The target is aspartyl-tRNA amidotransferase.

Target sequence: MTLYQKIQDDMKTAMKEKNVETLSVLRLLWASLKNKAIDLKKELEDAEVISIIKSDAKKIEDALESFVAGERADLADKAKSELVILKKYLPAEMSDEDLESAVRKVLDELGQGNISGMGQAMGAVMEELRDQVDGKRVKVMIERLLKK

Starting minibinder sequence: GYEEAIRRARENPDEDPIDLMLDFADVAAEEELDPEELGEEAVERYSKAEGVSPEEAREEALIAYLAALASQ

The two are predicted to dock like this:
Amino acid sequence: MTLYQKIQDDMKTAMKEKNVETLSVLRLLWASLKNKAIDLKKELEDAEVISIIKSDAKKIEDALESFVAGERADLADKAKSELVILKKYLPAEMSDEDLESAVRKVLDELGQGNISGMGQAMGAVMEELRDQVDGKRVKVMIERLLKK
Amino acid sequence: GYEEAIRRARENPDEDPIDLMLDFADVAAEEELDPEELGEEAVERYSKAEGVSPEEAREEALIAYLAALASQ
């Protein structure tokens, strides 16, 4: 079952279970997915769905920062709940241990060709890890391993 | 509007029933219509497609309506 189909099924489940909160989040995501599928003229692949979920989650995270800064706890709590719902569909985050191992492996491979700076290291690691990890975590790990 | 949603539904009989249900719920929420005015077209097509009673389909339509209101 594709992620696209799972999200559709989960909306039906939310309706049957009278879960208004989950449905309110998923219906907006569903609208984004449908628009993208029309644009691409095909059924979305899981990677495309994940990309859209990440984009929507980032917008909510940005809004959450504003709500916290504005001391709007009510809106911040709603945003946190929405993020929990969306993030259920994303691949599990790499553990710090797994991230360290992966970054170390890439940096060791680059060591034979010289590491000239953060930009080269980031580029190589992000090419290898792609959508598996947040770039901020990668940058912090690279800095840690290079002992800056 | 709501009349426009009814016309679109009739012009697109192959539309996925859940998309039709969500569309009607969105329009009803935007126009602040009574949830009892949710379109029978969407309820009937959803009931048949999902294999649920018309009464259950109406309950699910109400949930879709409430979700649309919560998103405004």

Every structure and binding outcome described here is a computational prediction, and none comes from an experiment.

Step 1 makes the replacement A70R in helix 4 of the binder, and predicted affinity stays about level. A70 uses its backbone to hydrogen-bond with the target's K78. R70 keeps that bond, lies against the target's V20, E21 and S24, and forms a salt bridge with E21. It also brings its positive charge near that of K78, so repulsion may cancel what the new contacts offer. The starting design remains the running best.

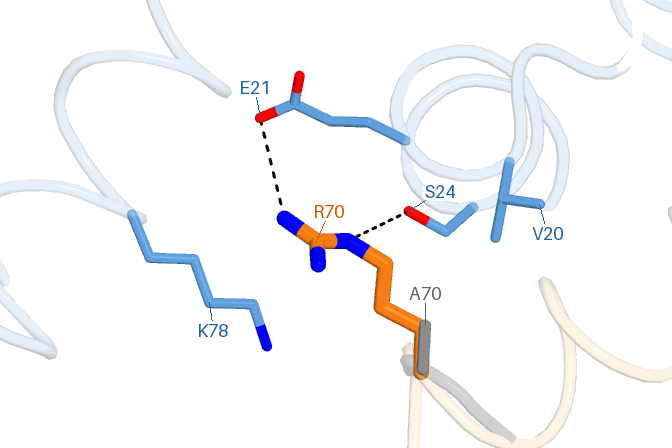
A70R beside target residues V20, E21, S24 and K78, with the old side chain in gray, the new one in orange and the target's residues in blue. Each close-up shows one of several predicted models, with close polar atoms joined by dashes; some don't hold up in repeat predictions, and the text doesn't count them.

Step 2 tries E60Y, also in helix 4. Predicted affinity rises. E60 rests against the target's M15 and K16 and makes a salt bridge with K16. Y60 touches the same residues without the salt bridge, and the binder's M21 now reaches the target's M15 as well. A likely reading is that an aromatic ring covers the methionine and the hydrocarbon stem of the lysine better than a carboxylate does, and that this is worth more than the charge pair. E60Y is carried forward.

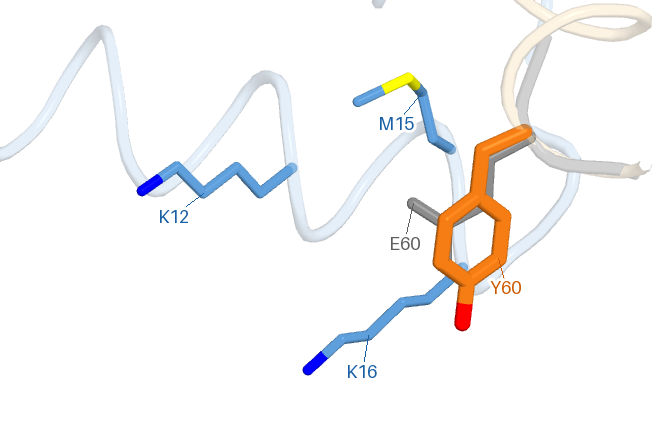
E60Y with target residues K12, M15 and K16.

In step 3, Y60W enlarges that ring, and predicted affinity falls. W60 meets the target's M15 and K16 just as Y60 does, but the binder's E50 no longer lies against the target's K12. The bulkier indole finds no new partner and may disturb the fit nearby. The running best keeps Y60.

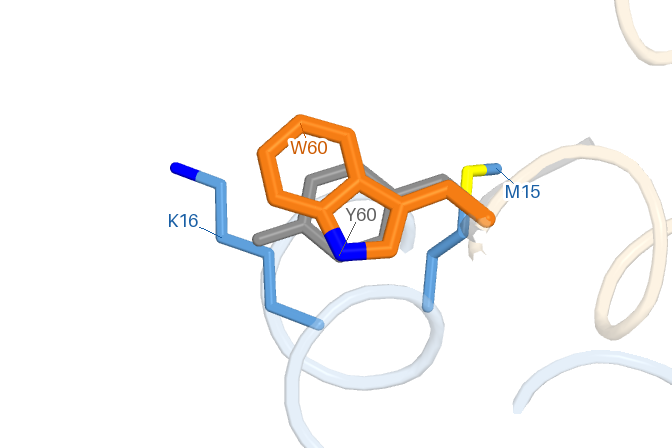
Y60W with target residues M15 and K16.

Step 4 moves to helix 2 with I18L, which raises predicted affinity. I18 sits among the target's Q8, M11, K12 and M15, while L18 keeps M11, K12 and M15 and gives up Q8. The contacts alone do not explain the gain. Leucine branches farther from the backbone and generally suits a helix better than isoleucine, so it may settle more easily against the methionines. The running best now carries E60Y and I18L.

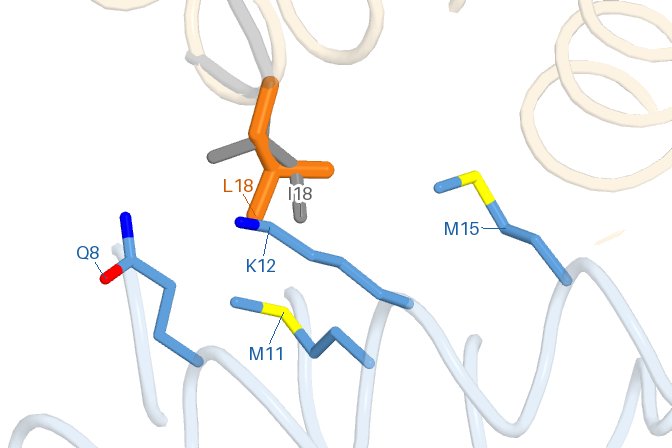
I18L with target residues Q8, M11, K12 and M15.

Step 5 repeats A70R on this new background, with no appreciable change in predicted affinity. Here A70 only grazes the target's V20, S24 and K78. R70 makes fuller contact with these and with the target's E21, adding a salt bridge to E21 and a backbone hydrogen bond to K78. Its charge again sits close to that of K78, which may offset the gains. A70 stays.

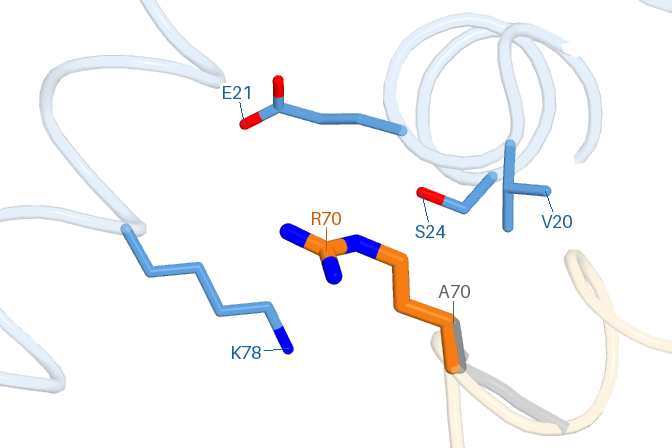
A70R with target residues V20, E21, S24 and K78.

Step 6 puts A67W into helix 4, and predicted affinity falls sharply. The methyl group of A67 fits against the target's L23 and S24. With tryptophan there, the binder cannot be placed on the target with confidence, so no new contacts can be described. The likely cause is a lack of room for a large ring where the helix approaches the target closely. The replacement is dropped.

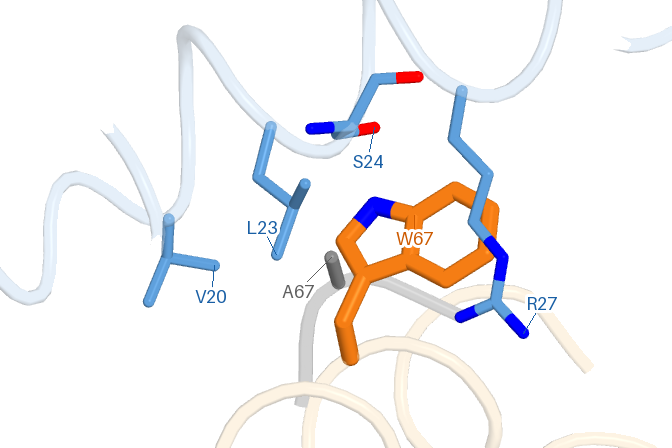
A67W with target residues V20, L23, S24 and R27.

Step 7, D14G in a binder loop, leaves predicted affinity about where it was. Neither the aspartate nor the glycine holds a lasting contact with the target. Removing a charge and loosening the backbone here appear to matter little to the interface, and the running best keeps D14.

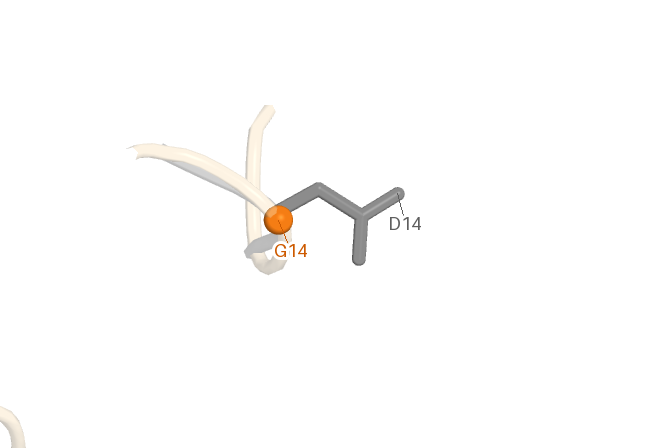
D14G, with no target residue near enough to be drawn.

Step 8 tests D34P at another loop position. Predicted affinity is essentially unchanged. Proline restricts the backbone where glycine frees it, but as in step 7, neither the old nor the new residue engages the target steadily, which probably accounts for the indifference. D34 is retained.

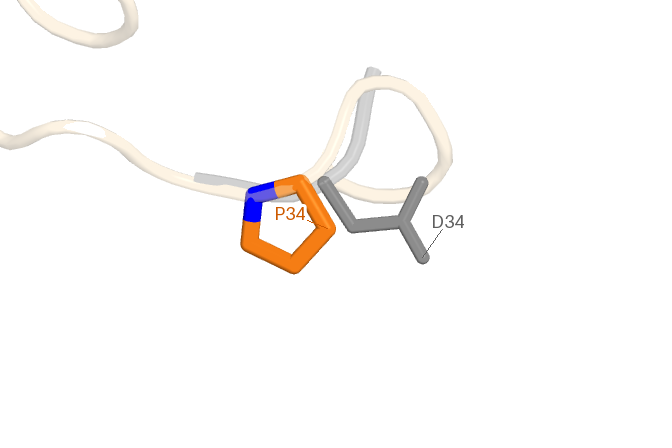
D34P, with no target residue close enough to appear.

With D26M in helix 2, step 9 brings no real shift in predicted affinity. D26 forms a salt bridge with the target's R27, whereas M26 only brushes that arginine. The salt bridge therefore seems to contribute little on balance, perhaps because charged groups give up favorable contact with water in order to pair. The running best keeps D26.

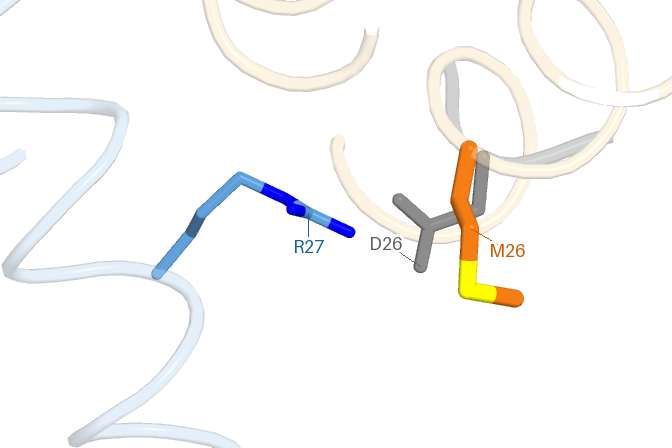
D26M with target residue R27.

Step 10 returns to helix 4 with A70I, and predicted affinity holds steady. In place of alanine's glancing contact with the target's V20, S24 and K78, isoleucine rests against V20 and S24. It brings no charge, so repulsion cannot explain the lack of gain this time. Extra contact at this spot may simply be worth little. The replacement is not kept.

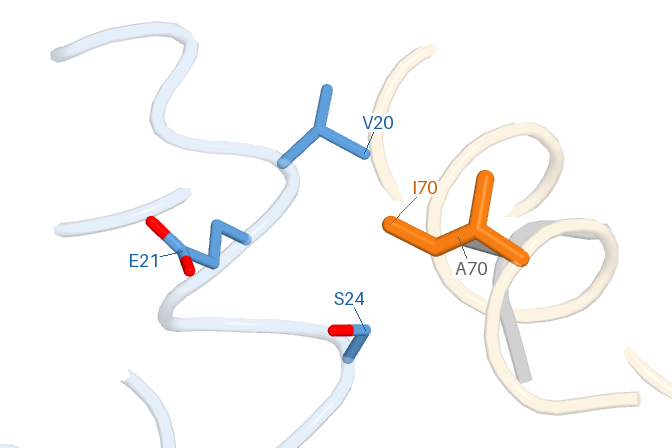
A70I with target residues V20, E21 and S24.

Step 11 makes the loop replacement D16N, and predicted affinity hardly moves. D16 hydrogen-bonds to the target's Q8, while N16, similar in shape but neutral, makes only faint contact with it. This suggests that neither the bond nor the negative charge is essential. D16 stays in the running best.

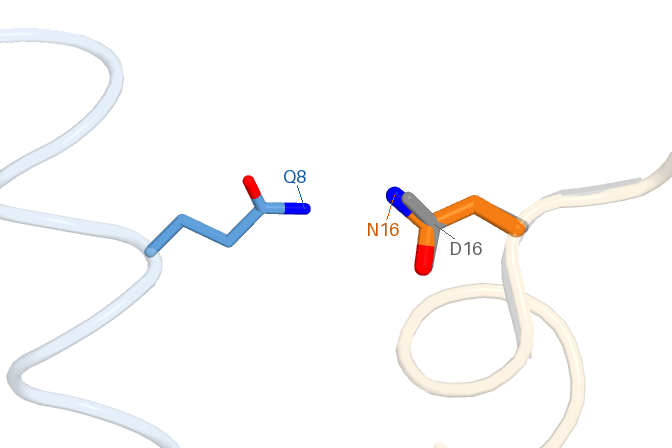
D16N with target residue Q8.

In step 12, L18S in helix 2 lowers predicted affinity. L18 lies against the target's M11, K12 and M15, but the short, polar serine reaches only K12. Other contacts shift too. The binder's D16 and E59 gain salt bridges with the target's K12 and K18, respectively. Meanwhile the binder's D19 stops packing against the target's K34, and the binder's E50 loses both its packing and its salt bridge with K12. The new charge pairs apparently cannot make up for these losses and for the missing nonpolar contact with the methionines. L18 is retained.

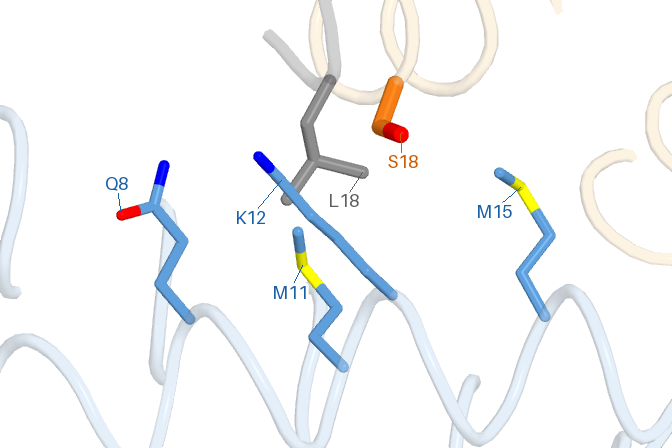
L18S with target residues Q8, M11, K12 and M15.

Step 13 tries A70S, and predicted affinity is much the same as for the running best. Where A70 only skims the surface, S70 hydrogen-bonds to the target's S24 and, through its backbone, to the target's K78. The binder's neighboring S71 moves its own hydrogen bond from the backbone of S24 to the side chain. Charged, nonpolar and small polar replacements have now all altered the contacts at position 70 without benefit, so the position looks permissive. A70 remains.

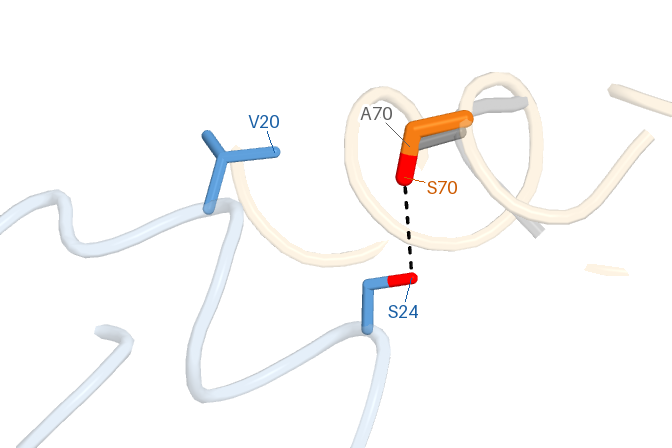
A70S with target residues V20 and S24.

Step 14 introduces A67M, and a steep fall in predicted affinity follows. The close fit of A67 against the target's L23 and S24 gives way to a complex with no reliable modelled arrangement. Methionine is slimmer and more flexible than tryptophan, yet it fares similarly, which strengthens the inference that this site has room only for a small side chain. The running best keeps A67.

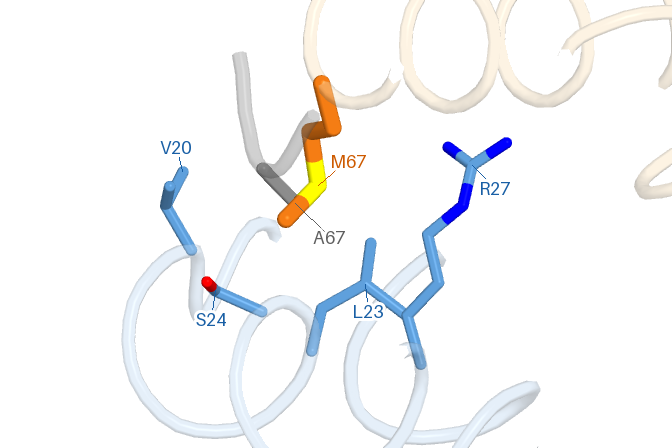
A67M with target residues V20, L23, S24 and R27.

Step 15 places E50I in helix 3. Predicted affinity falls by a wide margin. E50 lies along the target's K12 and forms a salt bridge with it, whereas the I50 variant yields no trustworthy bound structure. Isoleucine cannot pair with the lysine's charge, and its branched shape may also fit poorly, but this step cannot separate the two effects. E50 stays.

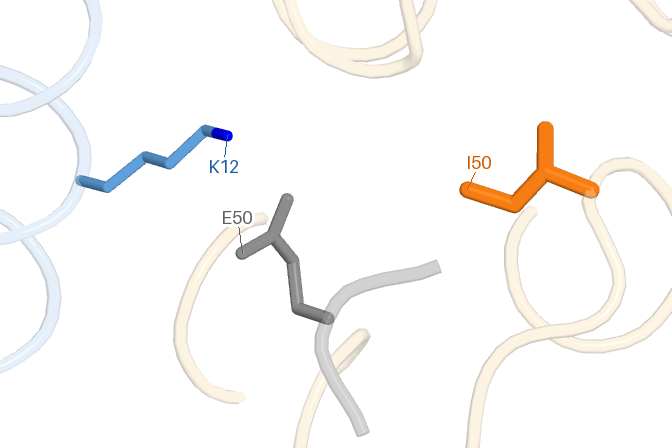
E50I with target residue K12, the variant overlaid on the earlier design's pose.

Step 16 reverses the charge at the same position with E50K, and predicted affinity falls heavily. The packing and salt bridge with the target's K12 are replaced by two positive charges close together, and the binder's M21 loses contact with the target's M15. Repulsion plausibly adds to the damage, but since uncharged isoleucine is also very costly, the simplest shared explanation is the loss of the glutamate's pairing with K12. The replacement is discarded.

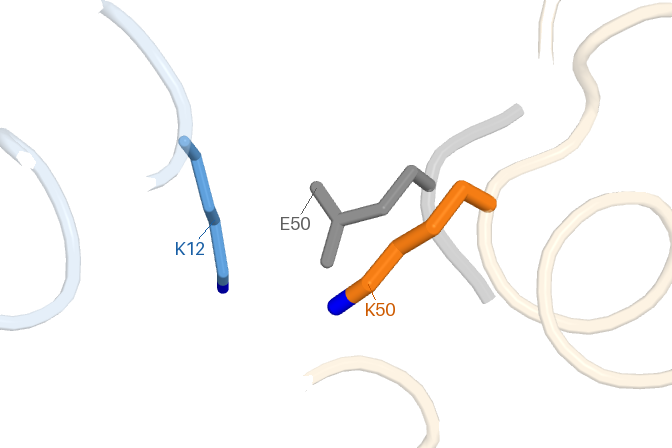
E50K with target residue K12.

The best design overall is the one from step 4, which carries E60Y and I18L. Its predicted affinity is far higher than that of the starting design, and its interface is modelled with confidence.

Final sequence: GYEEAIRRARENPDEDPLDLMLDFADVAAEEELDPEELGEEAVERYSKAEGVSPEEAREYALIAYLAALASQ

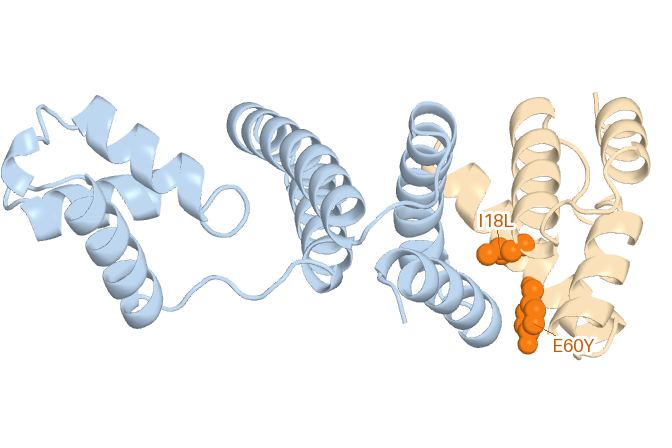
The whole final complex, with the target in pale blue, the binder in pale orange and the side chains changed by I18L and E60Y as orange spheres.

Against this target, the predictions favor well-fitted nonpolar cover for the helical patch formed by M11, K12, M15 and K16. Leucine serves best among the residues tried at binder position 18, ahead of isoleucine and serine. At position 60, tyrosine does better than either glutamate or the larger tryptophan. The binder's M21, L22, Y46 and I63 also meet the target's methionines, and I63 and L66 extend the cover to the target's V20, though none of these is tested by replacement. The same caveat applies to the binder's D19, which contacts the target's W30 and K34, and to its S71, which contacts the target's S24, R27 and L28.

The predictions also strongly favor keeping glutamate at binder position 50, opposite the target's K12, and alanine at position 67, against the target's L23 and S24. Salt bridges are unequal in value: the one made by the binder's E50 appears important, while those of its D26 and E60 can be given up. Binder positions 14, 16, 26, 34 and 70 tolerate the replacements tried but gain nothing from them. The changes to avoid, for the sake of predicted affinity, are a bulky side chain at 67, a nonpolar or positive one at 50, a small polar one at 18 and an oversized ring at 60.